The starting design is a 67-residue minibinder modelled against a Streptomyces protein of the 4'-phosphopantetheinyl transferase superfamily.

Target sequence: MLHPATSARISIAHTQGLGMLALSPFRVGIDVERVRALDVAEVEAPVLTAAERLAVRALPEGPSRTAAFLRCWTRKEAVCKALGIGITTDLTALESHGWTPGPAHTTTTALDSVRTWRMADVPVPEGWTASLALPAGADRPPSVRRLG

Starting binder sequence: SAEKIIRQVSDAFDEPLEKLGKENLIIVFFMRFRTEEDLELVKKAARDAAKKMEKALGGPEGVEVSS

The binder's strand, I26 to R32, lies between two target segments, pairing through backbone hydrogen bonds with G19 to L23 on one side and S143 to L147 on the other. Its first helix rests on target L147, and its second covers target I12, H14 and L21. All structures and binding effects described here are computed, not measured. Each step mutates the template, the best design so far, and is compared with it.

The first step examines K4H and F33H. Binder K4, in the first helix, has no stable target contact, while F33, just past the strand, covers target G17, L18 and G19 and bonds to the G17 backbone. Predicted binding is diminished, and the template stays. Neither histidine holds a contact, and the pose shifts. Losing the grip at position 33 is a plausible cause, although K4H may contribute.

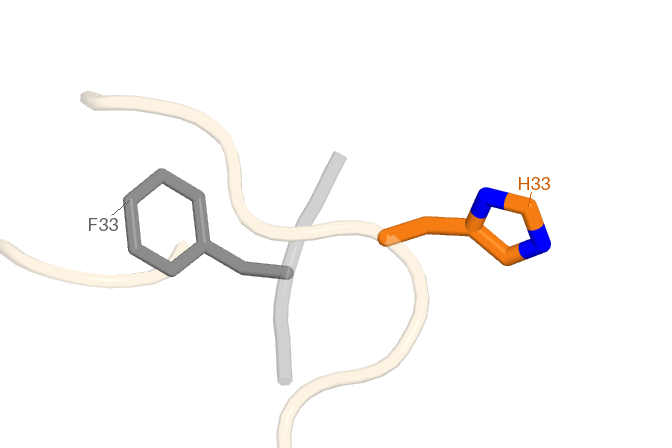
F33H, with the old binder laid onto the new pose, shows the old side chain in gray and the new in orange, while target residues, blue in other close-ups, are too distant to draw. Each close-up shows one of several predicted models, with close polar atoms joined by dashes; the text follows the consensus of the predictions, so the two can differ.

The next step combines F29M and M53K. On the strand, F29 touches target L21, R145 and L147; in the second helix, M53 touches target A8 and L23. The computed effect on binding is favorable, and both mutations enter the template. M29 keeps the backbone bond to target L21 and the packing against L21 and L147, while K53 has no lasting contact. Flexible methionine may fit between the leucines better than a ring, but neither mutation is tested alone.

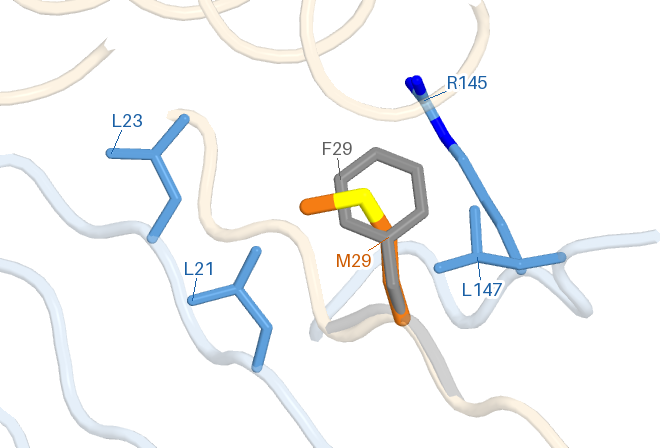
F29M is shown with target L21, L23, R145 and L147.

Consider F13W, which enlarges a first-helix residue lying against target I10 and L23. It is predicted to hurt binding and is dropped. Tryptophan retains both contacts and adds target A8 and R9, so the contacts do not explain the decline. The larger ring may be harder to accommodate.

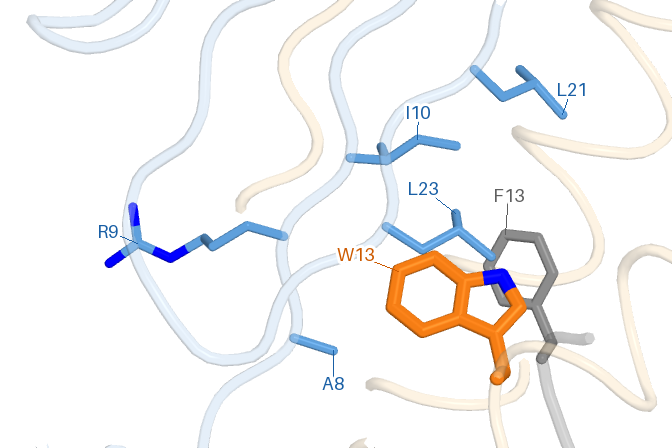
F13W appears beside target A8, R9, I10, L21 and L23.

Here Q8L is examined. In the first helix, Q8 rests on target L147 and forms a hydrogen bond with the backbone of target G148. Modelled binding is greatly diminished, and Q8 stays. The variant cannot be placed reliably on the target. Leucine's side chain cannot make that hydrogen bond, which may help secure the helix at the end of the target chain.

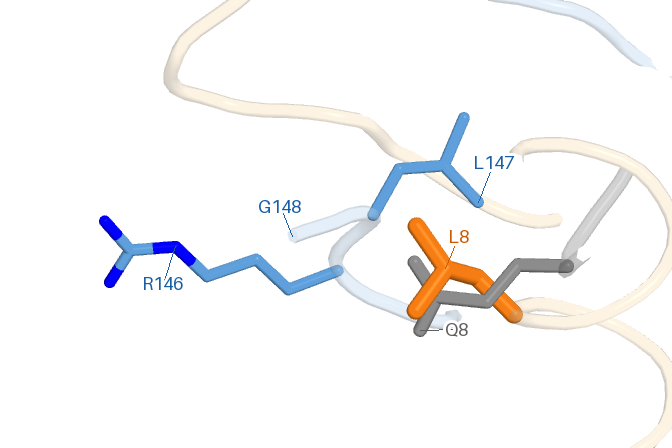
Q8L is laid onto the template's pose near target R146, L147 and G148.

M29E and V65Y alter the strand residue touching target L21 and L147 and a tail residue touching target I10. Their predicted effect is strongly unfavorable, and neither is kept. No dependable binding mode emerges. Burying a charge between leucines is probably costly, though the bulky tyrosine could also be responsible.

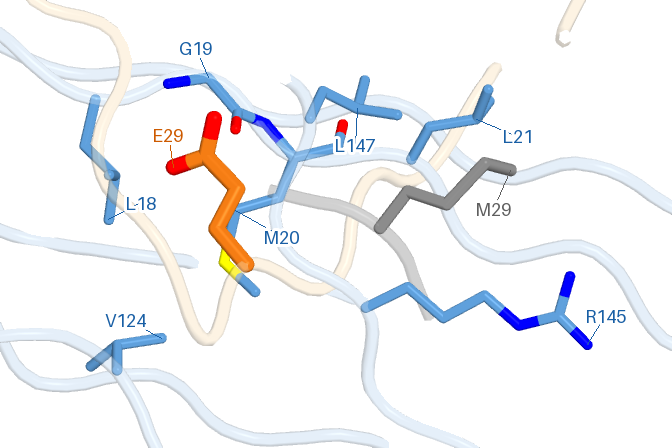
M29E is superimposed on the template's pose, with target residues including L21, R145 and L147.

K4Q removes the charge from a first-helix residue that only grazes target G148. It hurts computed binding severely and is discarded. The binder's placement becomes uncertain, which so slight a contact does not explain. Attraction between the lysine and the target's terminal carboxylate is one possibility.

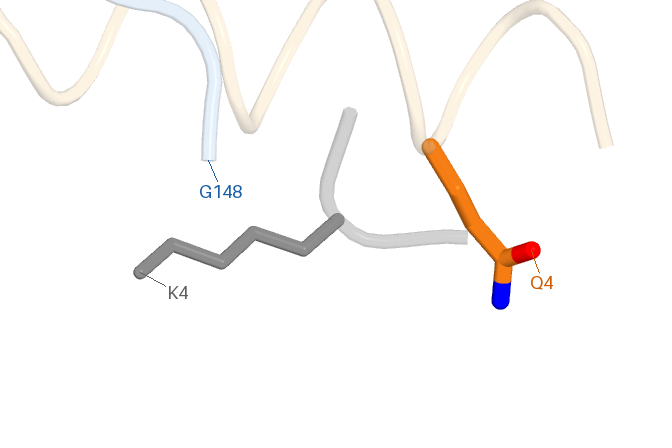
K4Q is laid onto the template's pose beside target G148.

Two strand mutations, F30R and R32K, are examined together. F30 lies among target L18, M20, P125 and V144 to R146, and R32 lies against target W128. Predicted binding is sharply diminished, leaving the template unchanged. The model settles on no trustworthy arrangement. Arginine likely suits the largely nonpolar site of F30 poorly, and lysine may stack less well on tryptophan, but these effects are not separated.

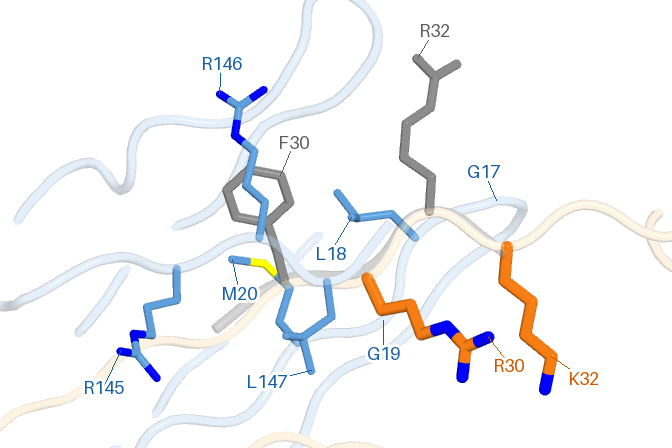
F30R and R32K are shown with target G17 to M20 and R145 to L147.

E15D and F33D place aspartates in the first helix and the loop after the strand. E15 forms a salt bridge with target R145, and F33 covers target G17 to G19. The modelled effect is highly unfavorable, and both are rejected. The new contacts cannot be assigned with confidence. A shorter acid may miss the arginine, and a charge at position 33 would replace nonpolar packing; either could account for the loss.

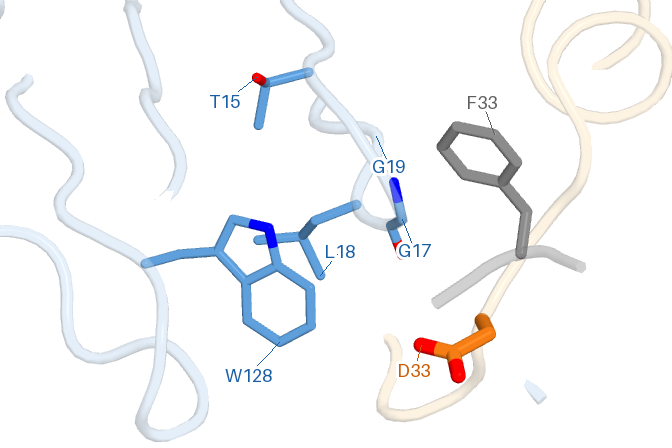
F33D is overlaid on the template's pose with target T15, G17, L18, G19 and W128.

Consider A12Y, at a first-helix position that lightly brushes target L23 and R145. It is predicted to hurt binding greatly, so alanine remains. No well-defined complex results, perhaps because tyrosine needs more room than the gap between helix and target allows.

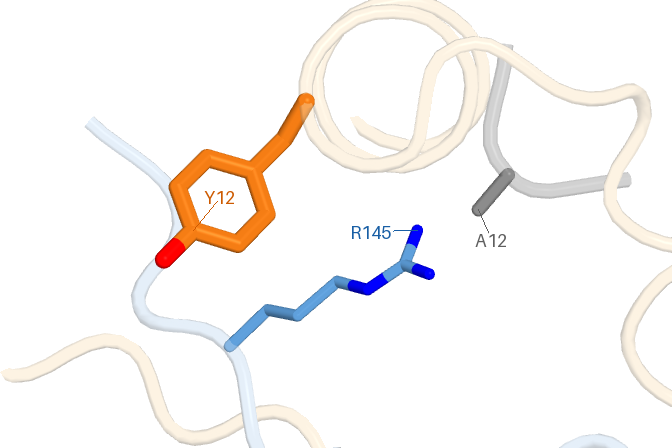
A12Y is laid onto the template's pose next to target R145.

Here F33V is examined alone, replacing the ring over target G17 to G19. Computed binding is diminished, and the mutation is set aside. Valine keeps the backbone bond to target G17 but packs only against L18, and binder I5 and Q8 lose their hold on the target's end. A short, beta-branched side chain appears to cover too little of this patch.

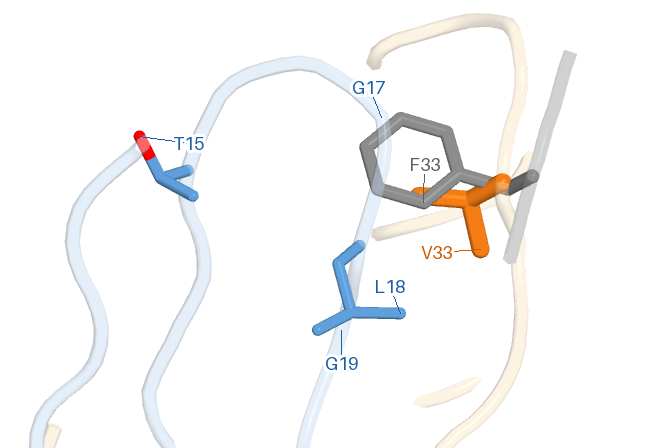
F33V is shown with target T15, G17, L18 and G19.

A46W and V65L enlarge a second-helix residue touching target L21 and the tail residue touching target I10. The predicted effect is unfavorable, and the template stands. W46 spreads over target G19, M20 and L21, and L65 moves to target I12, but binder I5, Q8 and V9 all leave target L147. Added bulk at either site may displace the first helix.

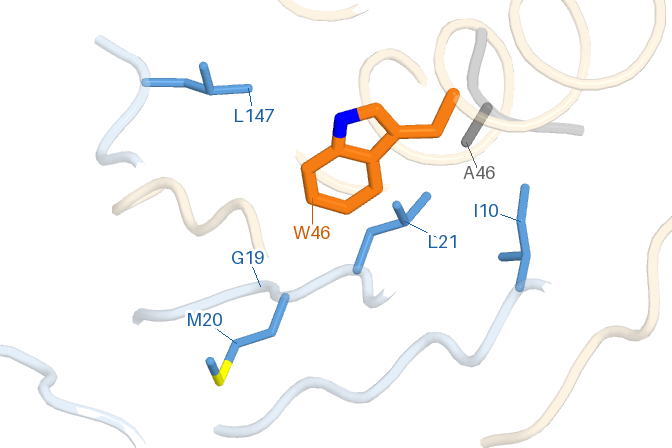
A46W appears with target I10, G19, M20, L21 and L147.

I6E puts an acid at a first-helix position with no persistent target contact. It hurts modelled binding and is not retained. Glutamate also stays clear of the target, yet binder I5 and Q8 lose target L147, and Q8 loses its bond to target G148. The effect seems indirect, possibly through poorer packing within the binder.

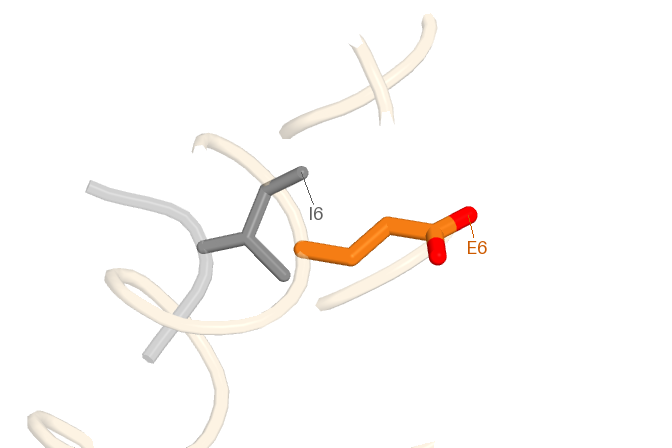
I6E is shown with no target residue near enough to draw.

Q8T is examined next, shortening the glutamine that engages target L147 and G148. Predicted binding is diminished, and glutamine is kept. Threonine only skims target G148, and binder I5 and V9 come away from target L147. Together with Q8L, this suggests that the position needs both reach and a hydrogen-bonding tip.

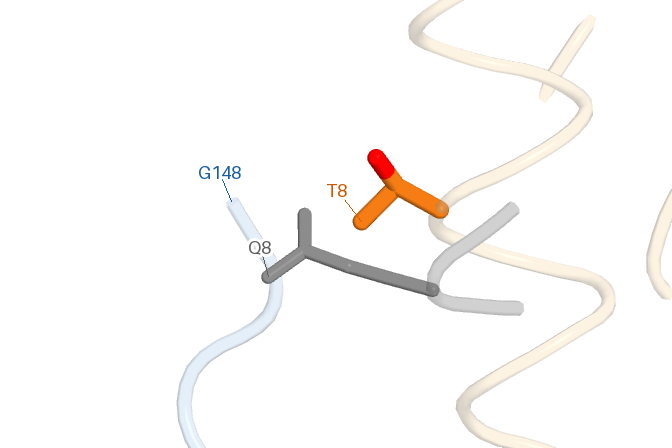
Q8T is shown near target G148, with the old binder laid onto the new pose.

L17V trims a first-helix residue resting on target A8. Its computed effect on binding is essentially null, and the template keeps leucine. Valine has no regular target contact, while binder V9 picks up target L21. The lost contact may be minor, or offset by the new one.

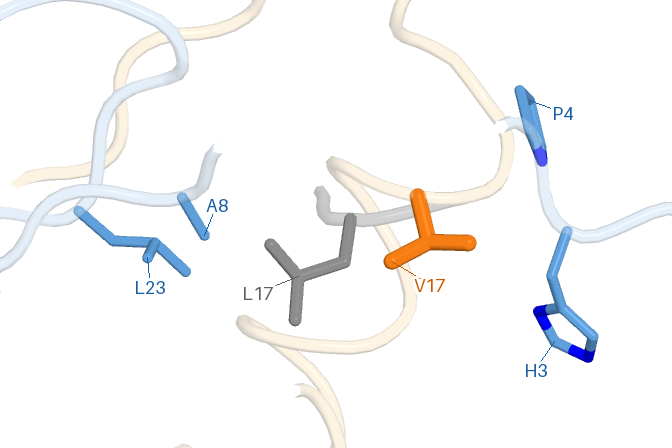
L17V appears with target H3, P4, A8 and L23.

Consider F30Y, which adds a hydroxyl to the strand's ring among target L18, M20, P125 and V144 to R146. It leaves predicted binding about the same and is not adopted. Tyrosine preserves that packing and the backbone bonds to target R145 and L147. The ring seems to be what matters, with the hydroxyl tolerated.

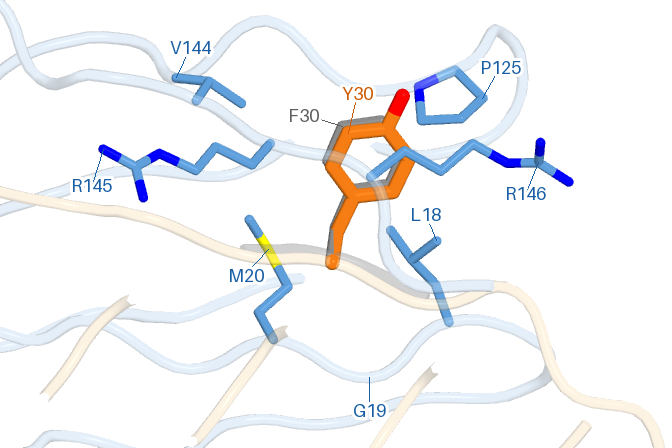
F30Y is shown among target L18, G19, M20, P125 and V144 to R146.

Here P16F is examined, late in the first helix, where proline touches target L23. Modelled binding is greatly enhanced, and the mutation joins the template. Phenylalanine reaches target A8, L23, S24 and P25. Binder M29 also gains target L23 and binder E23 forms a salt bridge with target R140, although F30 loses target L18. The ring probably buries surface that proline could not reach, and restoring a backbone NH may also suit the helix.

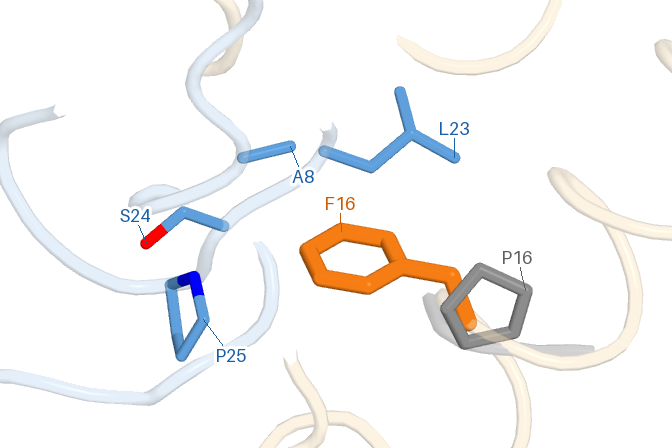
P16F is shown with target A8, L23, S24 and P25.

F33L puts an aliphatic side chain in place of the ring over target G17, L18 and G19. The predicted effect is favorable, and L33 is carried forward. Leucine keeps all of that packing and the backbone bond to target G17, so the contacts alone do not explain the gain. It may fit this glycine-flanked patch more comfortably than phenylalanine while offering the reach that valine lacks.

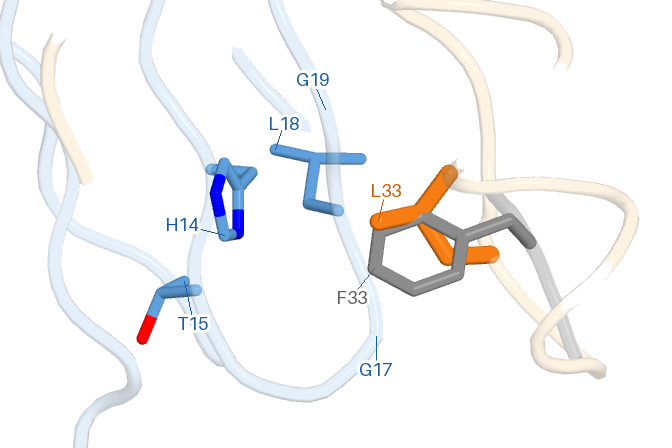
F33L appears beside target H14, T15, G17, L18 and G19.

M29L and R32P both alter the strand, where M29 touches target L21, L23 and L147 and R32 touches target W128. The pair hurts computed binding and is dropped. L29 keeps its backbone bond but packs against target R145 and L147, leaving L21 and L23, and P32 trades target W128 for R146. Leucine may fit less well, or proline may distort the strand's end; the step cannot distinguish the two.

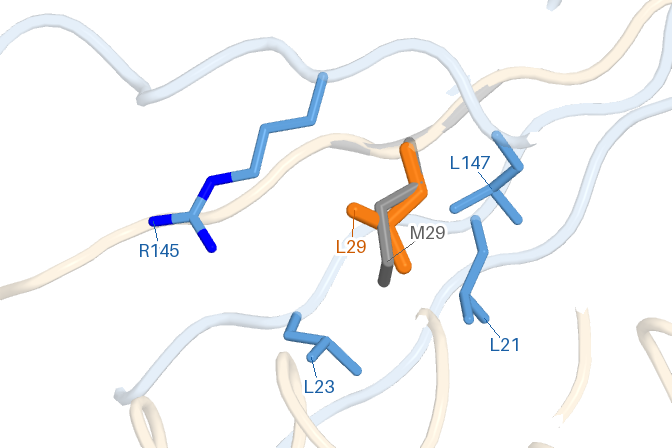
M29L is shown with target L21, L23, R145 and L147.

F13V and V42H are examined together. In the first helix F13 touches target L23, and in the second V42 touches target I12. Predicted binding is enhanced, and both enter the template. V13 scarcely reaches target L23, whereas H42 contacts target I12, G19 and M20 and forms a hydrogen bond with the backbone of target A13. Binder R32 gains a bond to the target G17 backbone, and K53 meets target I10. Histidine's mix of packing and polar bonding is a plausible cause, but reduced bulk at position 13 may also help.

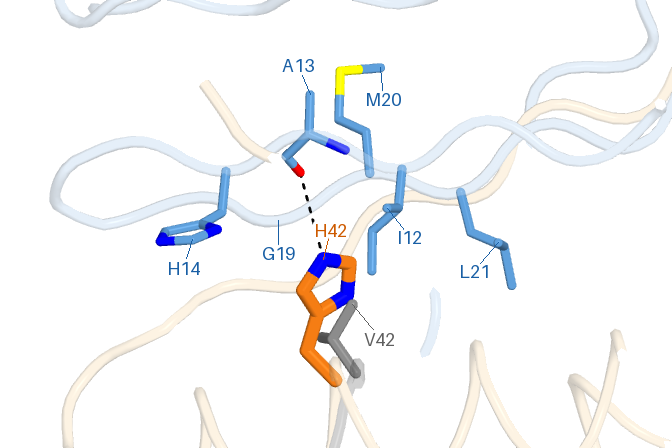
V42H is shown with target I12, A13, H14, G19, M20 and L21.

The best design of the series carries F13V, P16F, F29M, F33L, V42H and M53K. It ranks far above the start in predicted binding, and its interface is modelled with confidence.

Final binder sequence: SAEKIIRQVSDAVDEFLEKLGKENLIIVMFMRLRTEEDLELHKKAARDAAKKKEKALGGPEGVEVSS

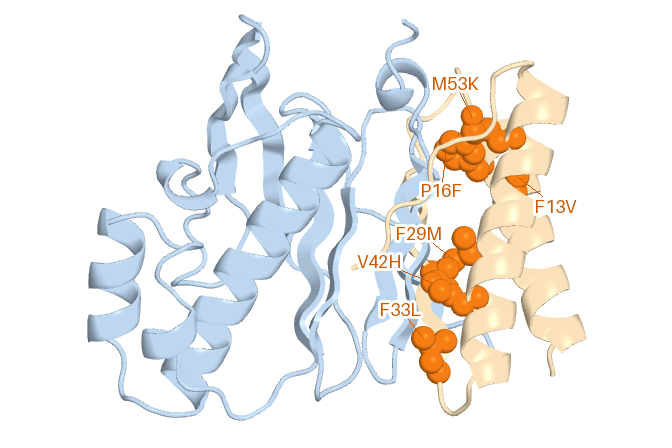
The whole final complex is shown with the target in pale blue, the binder in pale orange and the side chains that differ from the start as orange spheres.

Against this target, the predictions favor a binder strand paired along both edges, with nonpolar side chains from positions 26 to 31. Position 30 takes phenylalanine or tyrosine against target M20 and P125. The best designs have methionine at 29 among the target's leucines and arginine at 32 against target W128. At 33, leucine ranks above phenylalanine, and phenylalanine above valine.

In the first helix, the predictions favor phenylalanine at 16 over target L23 to P25, the largest gain in the series. They also favor lysine at 4 and glutamine at 8 near the target's end, with binder I5 and V9 on target L147. Histidine at 42 reaches the target backbone from the second helix, though its benefit is seen only alongside valine at 13, just as that of methionine at 29 is seen only alongside lysine at 53.

The predictions disfavor tyrosine at 12, tryptophan at 13 and an acid at 6. On the less direct evidence of paired mutations, they also argue against charge at 29, 30 or 33, proline at 32, and added bulk at 46 and 65. Extra local contacts are a poor guide when they come with the first helix losing its hold on target L147 and G148.